Editing an antibody against a DUF1330 protein

The target is a small protein containing DUF1330, a domain of unknown function. The site is a mostly helical patch, with neighbouring loops and a little strand, that mixes charged and hydrophobic side chains. Every structure and binding outcome here was computed, not measured.

The target sequence: MAKGYWIAQVDVRDSERYKDYVSTAKPAFERFGANFLARGGSVTELEGTARARNVVIEFPSVQHAIDCYNSPEYQAAAKIRQEVADAEMMIVEGI

The starting antibody's heavy and light variable domains: VH: QVQLQESGPGLVAPSQSLSITCTVSGFPLADAIINWVRQPPGKGLEWLGMIFVGGGTTYNSALKSRLSISKDNSKSQVFLKMNSLHTDDTARYYCAREESLALDYWGQGTTVTVSS VL: DIVLTQSPASLSASVGETVTITCRASGNIGNYLAWYQQKQGKSPQLLVYYASKLADGVPSRFSGSGSGTQYSLKINSLQPDDFGSYYCQHSFLGSTFGGGTKLEIK

Numbering runs sequentially along each chain. In the starting model, heavy I33, M50, F52, V53 and E98 gathered around target R31, heavy S100 reached target D67, and light Y32, F92 and L93 surrounded target P72. Each round was compared with the parent sequence, the best design up to then.

A quick pass on heavy L101T + light F92W suggested a loss of predicted binding. Light W92 still lay against target P72, but heavy T101 left target F32 for D67, and heavy S100 lost its backbone hydrogen bond to D67. Threonine may have been too small and polar to replace leucine against an aromatic ring. The start remained the parent sequence.

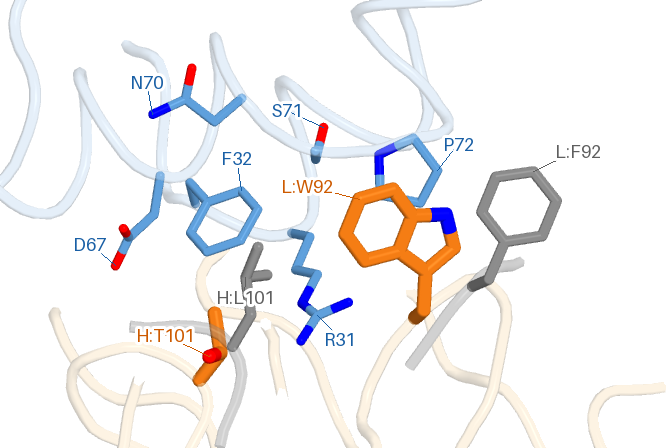
Heavy L101T + light F92W near target F32, D67 and P72, with old side chains gray, new ones orange and target residues blue. These views use one predicted model apiece and draw its polar contacts as dashes; the text counts only contacts that most of the models share.

In round two, heavy E98W + S100N made a far worse predicted binder. The variant could not be placed reliably, so its contacts were unknown. Tryptophan could not replace heavy E98's salt bridge to target R31, a plausible cost.

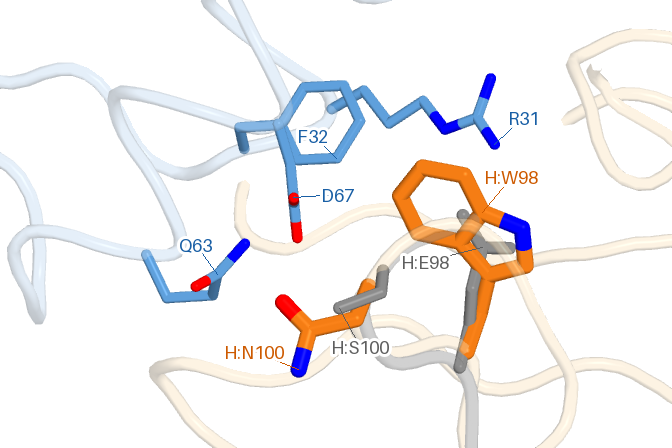
Heavy E98W + S100N overlaid on the parent pose, near target R31 and D67.

For modelled binding, heavy G54A + S100Q was very harmful. No dependable pose emerged. Both original residues had bonded through their backbones, heavy G54 to target E30 and heavy S100 to target D67, and either geometry might have been disturbed.

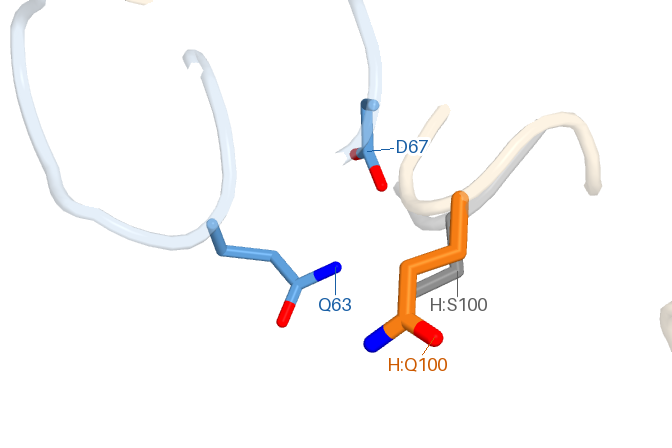
Heavy S100Q overlaid on the parent pose, near target Q63 and D67.

Introducing heavy D31S + V53L gave much looser predicted binding, with no trustworthy structure. Heavy D31 had met target P60 and H64. Heavy V53 had nestled against target R31, F32 and G33 with a backbone bond to R31, a fit that the longer leucine perhaps spoiled.

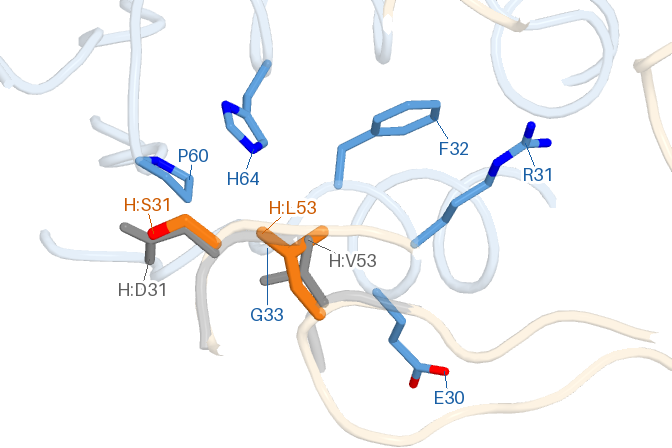
Heavy D31S + V53L overlaid on the parent pose, near target R31, F32, P60 and H64.

At a first look, light Y32W + L93F helped predicted binding. Light W32 gave up tyrosine's hydrogen bond to target N70 but stayed against N70 and P72. Light F93 kept target P72 and E73, reached A76 and added a backbone bond to E73. Aromatic faces tend to suit proline rings, which may explain the pair's gain. This became the parent sequence.

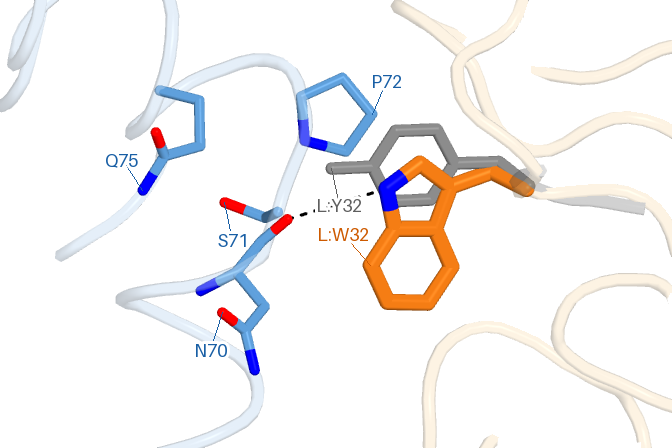
Light Y32W beside target N70, S71 and P72.

The heavy S100K + light F93L variant was computed to bind far worse than the new parent, and its placement was uncertain. Lysine might have been expected to suit target D67, but any benefit failed to show. Restoring light L93 also removed the ring that had reached target A76.

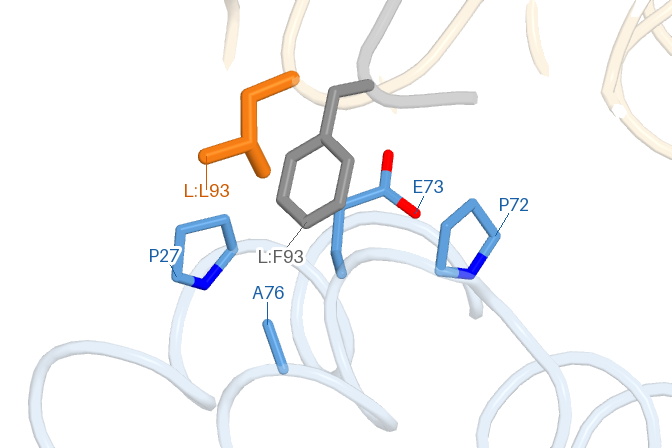
Light F93L near target P72, E73 and A76.

In round seven, light F92L + F93Y did great harm to predicted binding. Both phenylalanines had rested on target P72. One lost its ring and the other gained a hydroxyl, but without a reliable pose the cause remained open.

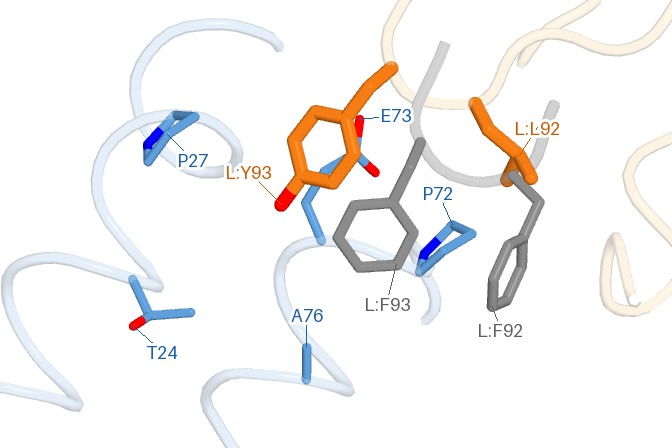
Light F92L + F93Y near target P72, E73 and A76.

With heavy S100G + light G94R, modelled binding became much looser and the pose doubtful. Light G94 had only grazed target E73, so arginine may have lacked room. Glycine at heavy 100 could also have made the loop facing target D67 too flexible.

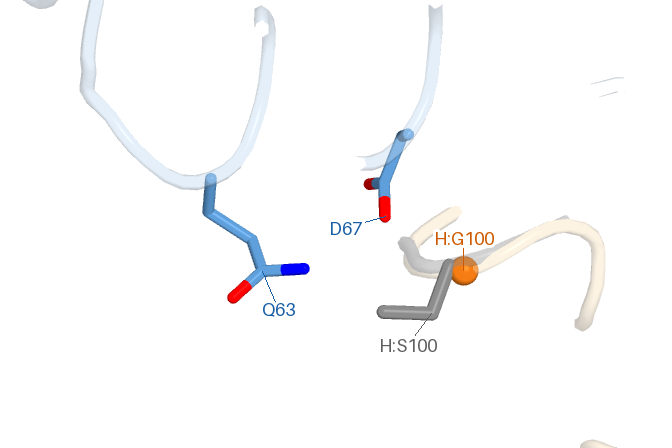
Heavy S100G overlaid on the parent pose, near target Q63 and D67.

A check of heavy E98D + light S91D showed a steep fall in predicted binding. Both aspartates formed salt bridges with target R31, whereas light S91 had merely brushed target P72. However, light D91 also sat near the negative target E73, heavy L101 lost target F32, and light F93 lost target P72 and A76. Repulsion and lost packing seemed to outweigh the extra bridge.

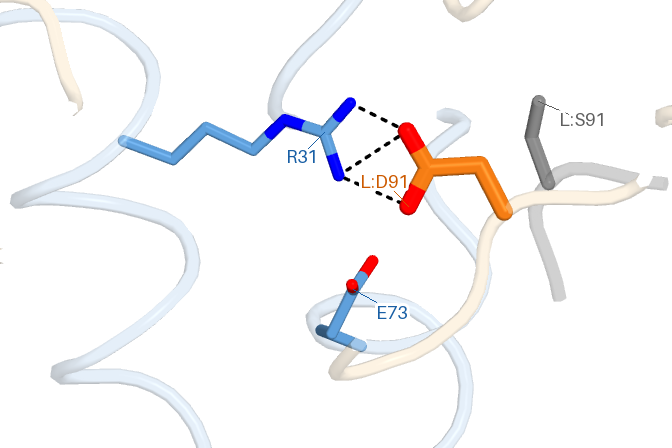
Light S91D with target R31 and E73.

In round ten, heavy F52T + G56T made a better predicted binder. Heavy T52 kept target R31 but let go of E30, which heavy T56 just reached. Light W32 picked up target S71 and Q75, while light F93 lost target A76 and its bond to E73. These mixed shifts did not clearly explain the gain. Both edits joined the parent sequence.

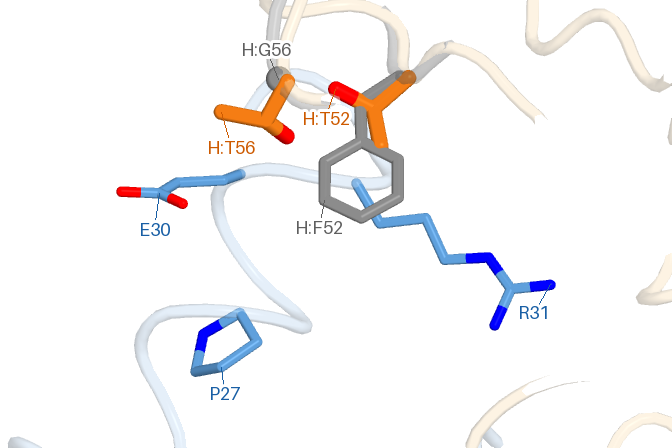
Heavy F52T + G56T near target E30 and R31.

For computed binding, heavy G54K + T58E was beneficial. Heavy G54 had by then only skimmed target E30. Lysine restored the backbone bond there, lay along target E30 and G33, and hydrogen-bonded to N35 and the backbone of A34. Heavy E58, where threonine had made no lasting contact, came near the like-charged target E73. The contacts favored lysine as the explanation, though it was not tested alone. Both edits were carried forward.

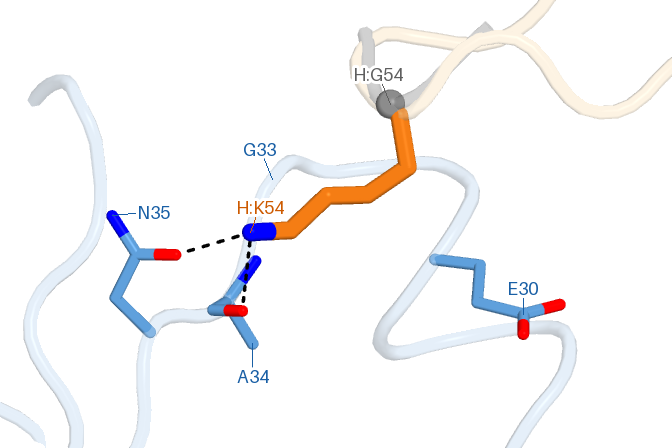
Heavy G54K beside target E30, G33, A34 and N35.

Bringing in heavy S100D + L101M loosened predicted binding greatly and left no credible pose. In the parent, heavy S100 bonded to target D67 through backbone and side chain, and heavy L101 touched target F32 and S71. An aspartate facing D67 would probably have been repelled.

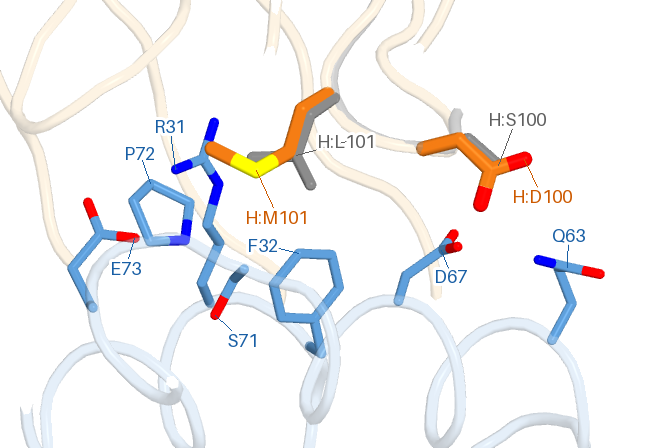
Heavy S100D + L101M overlaid on the parent pose, near target F32, D67 and S71.

A quick pass on heavy T52E + E98D indicated much weaker predicted binding, with the placement unresolved. Both original residues had engaged target R31. Aspartate at heavy 98 had reached it in round nine, so shortness alone was an incomplete explanation; heavy E52 may have been too near the acidic target E30.

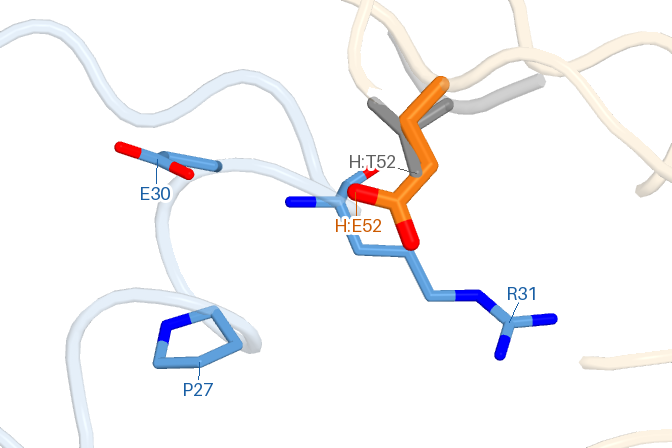
Heavy T52E near target E30 and R31.

The heavy L101Y + light Y50F variant was a far poorer binder in the model. Heavy Y101 kept target F32 and S71 and added P72, while light F50 lost tyrosine's faint contact with target D67 and N70. Heavy K54's bond to target N35 and heavy S100's backbone bond to D67 disappeared, hinting that the larger ring shifted the interface.

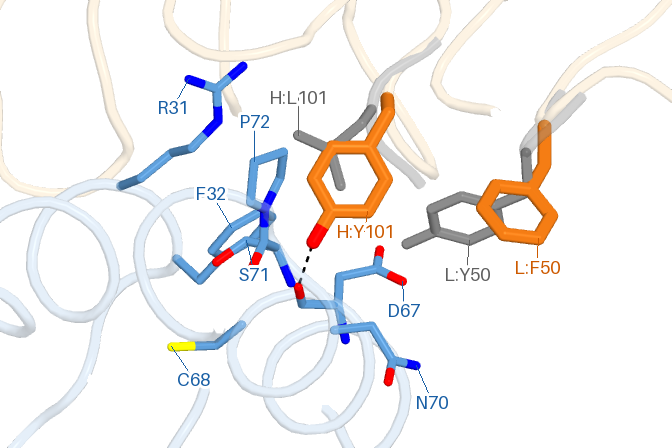
Heavy L101Y + light Y50F near target F32, D67, N70 and P72.

In round fifteen, heavy E98P + L101F was severely harmful to predicted binding. No convincing complex formed in the model. Proline removed the charge that paired with target R31 and may have bent the loop, while phenylalanine added bulk beside target F32.

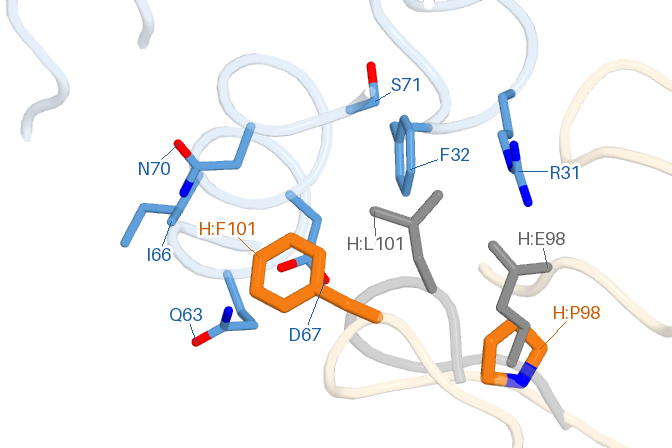
Heavy E98P + L101F overlaid on the parent pose, near target R31 and F32.

Introducing heavy K54G + light F93G produced much looser computed binding. Heavy G54 kept the backbone bond to target E30 but lost lysine's other contacts, and light G93 no longer held target P72 or E73. This suggested that one or both side chains mattered beyond what the backbone supplied.

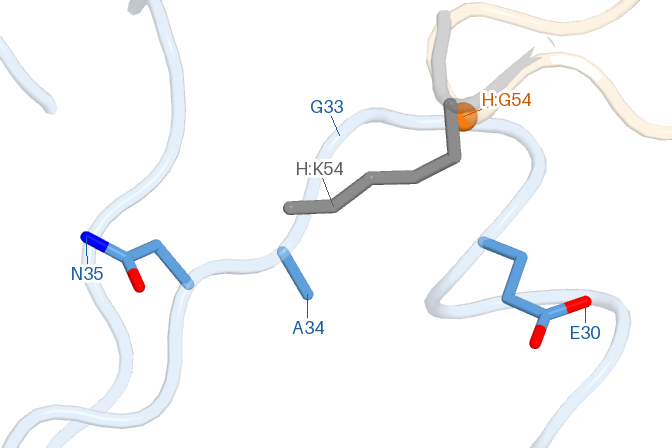
Heavy K54G beside target E30, G33, A34 and N35.

A look at heavy I33F + V53I revealed a large drop in predicted binding and no settled pose. Both original residues had pressed against target R31 and F32, so enlarging them together may have overfilled that space.

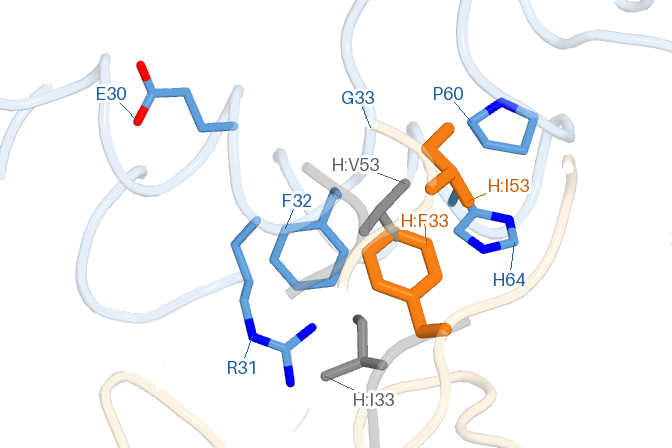
Heavy I33F + V53I overlaid for comparison with target R31, F32 and G33.

The heavy T52M + L101N variant was predicted to bind far worse than the parent, and its pose was unreliable. Methionine was longer than the threonine beside target R31, and asparagine offered a polar group where leucine had covered target F32. Either could have contributed.

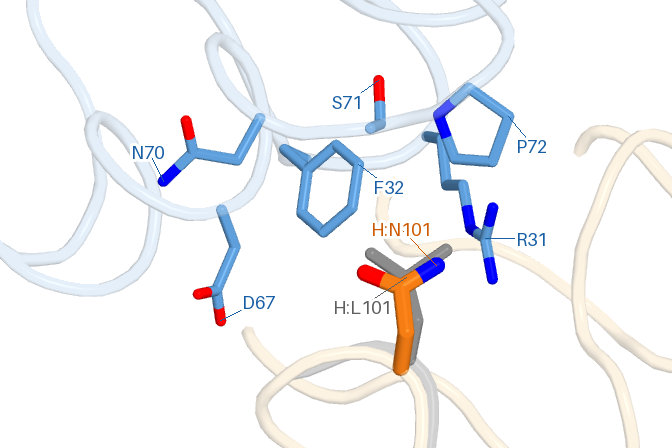
Heavy L101N near target F32 and S71.

The best design came from round eleven and carried heavy F52T + G54K + G56T + T58E and light Y32W + L93F. It was predicted to bind far better than the start, with a confidently modelled interface.

Its sequences: VH: QVQLQESGPGLVAPSQSLSITCTVSGFPLADAIINWVRQPPGKGLEWLGMITVKGTTEYNSALKSRLSISKDNSKSQVFLKMNSLHTDDTARYYCAREESLALDYWGQGTTVTVSS VL: DIVLTQSPASLSASVGETVTITCRASGNIGNWLAWYQQKQGKSPQLLVYYASKLADGVPSRFSGSGSGTQYSLKINSLQPDDFGSYYCQHSFFGSTFGGGTKLEIK

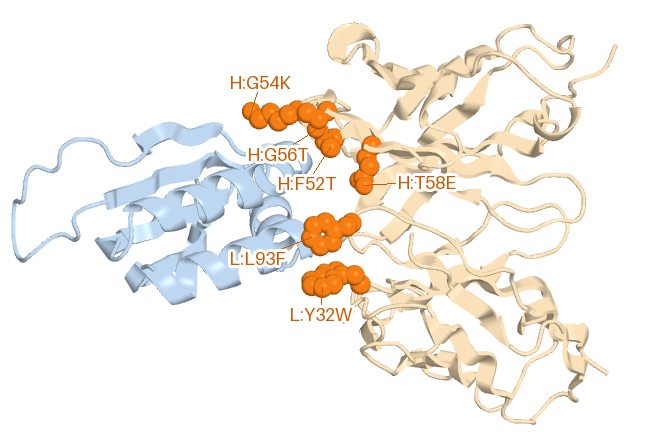
The whole final complex, with the target pale blue, the binder pale orange and changed side chains as orange spheres.

Because edits came in pairs, preferences at single positions remain inferences. Around target R31 and F32, the predictions favor a glutamate at heavy 98 and modestly sized neighbours: heavy I33, T52, V53 and L101. They favor lysine at heavy 54, reaching along target E30 to N35, and serine at heavy 100 facing target D67. Around target P72, they favor the aromatic rings of light W32, F92 and F93.

The predictions argue against extra bulk beside target R31 and F32, and against replacing heavy S100 or L101, since every variant that did so fared worse. New acidic groups near target E30, D67 or E73 look risky, although heavy E58 was tolerated near E73. An added salt bridge is not favored if it comes at the expense of existing packing.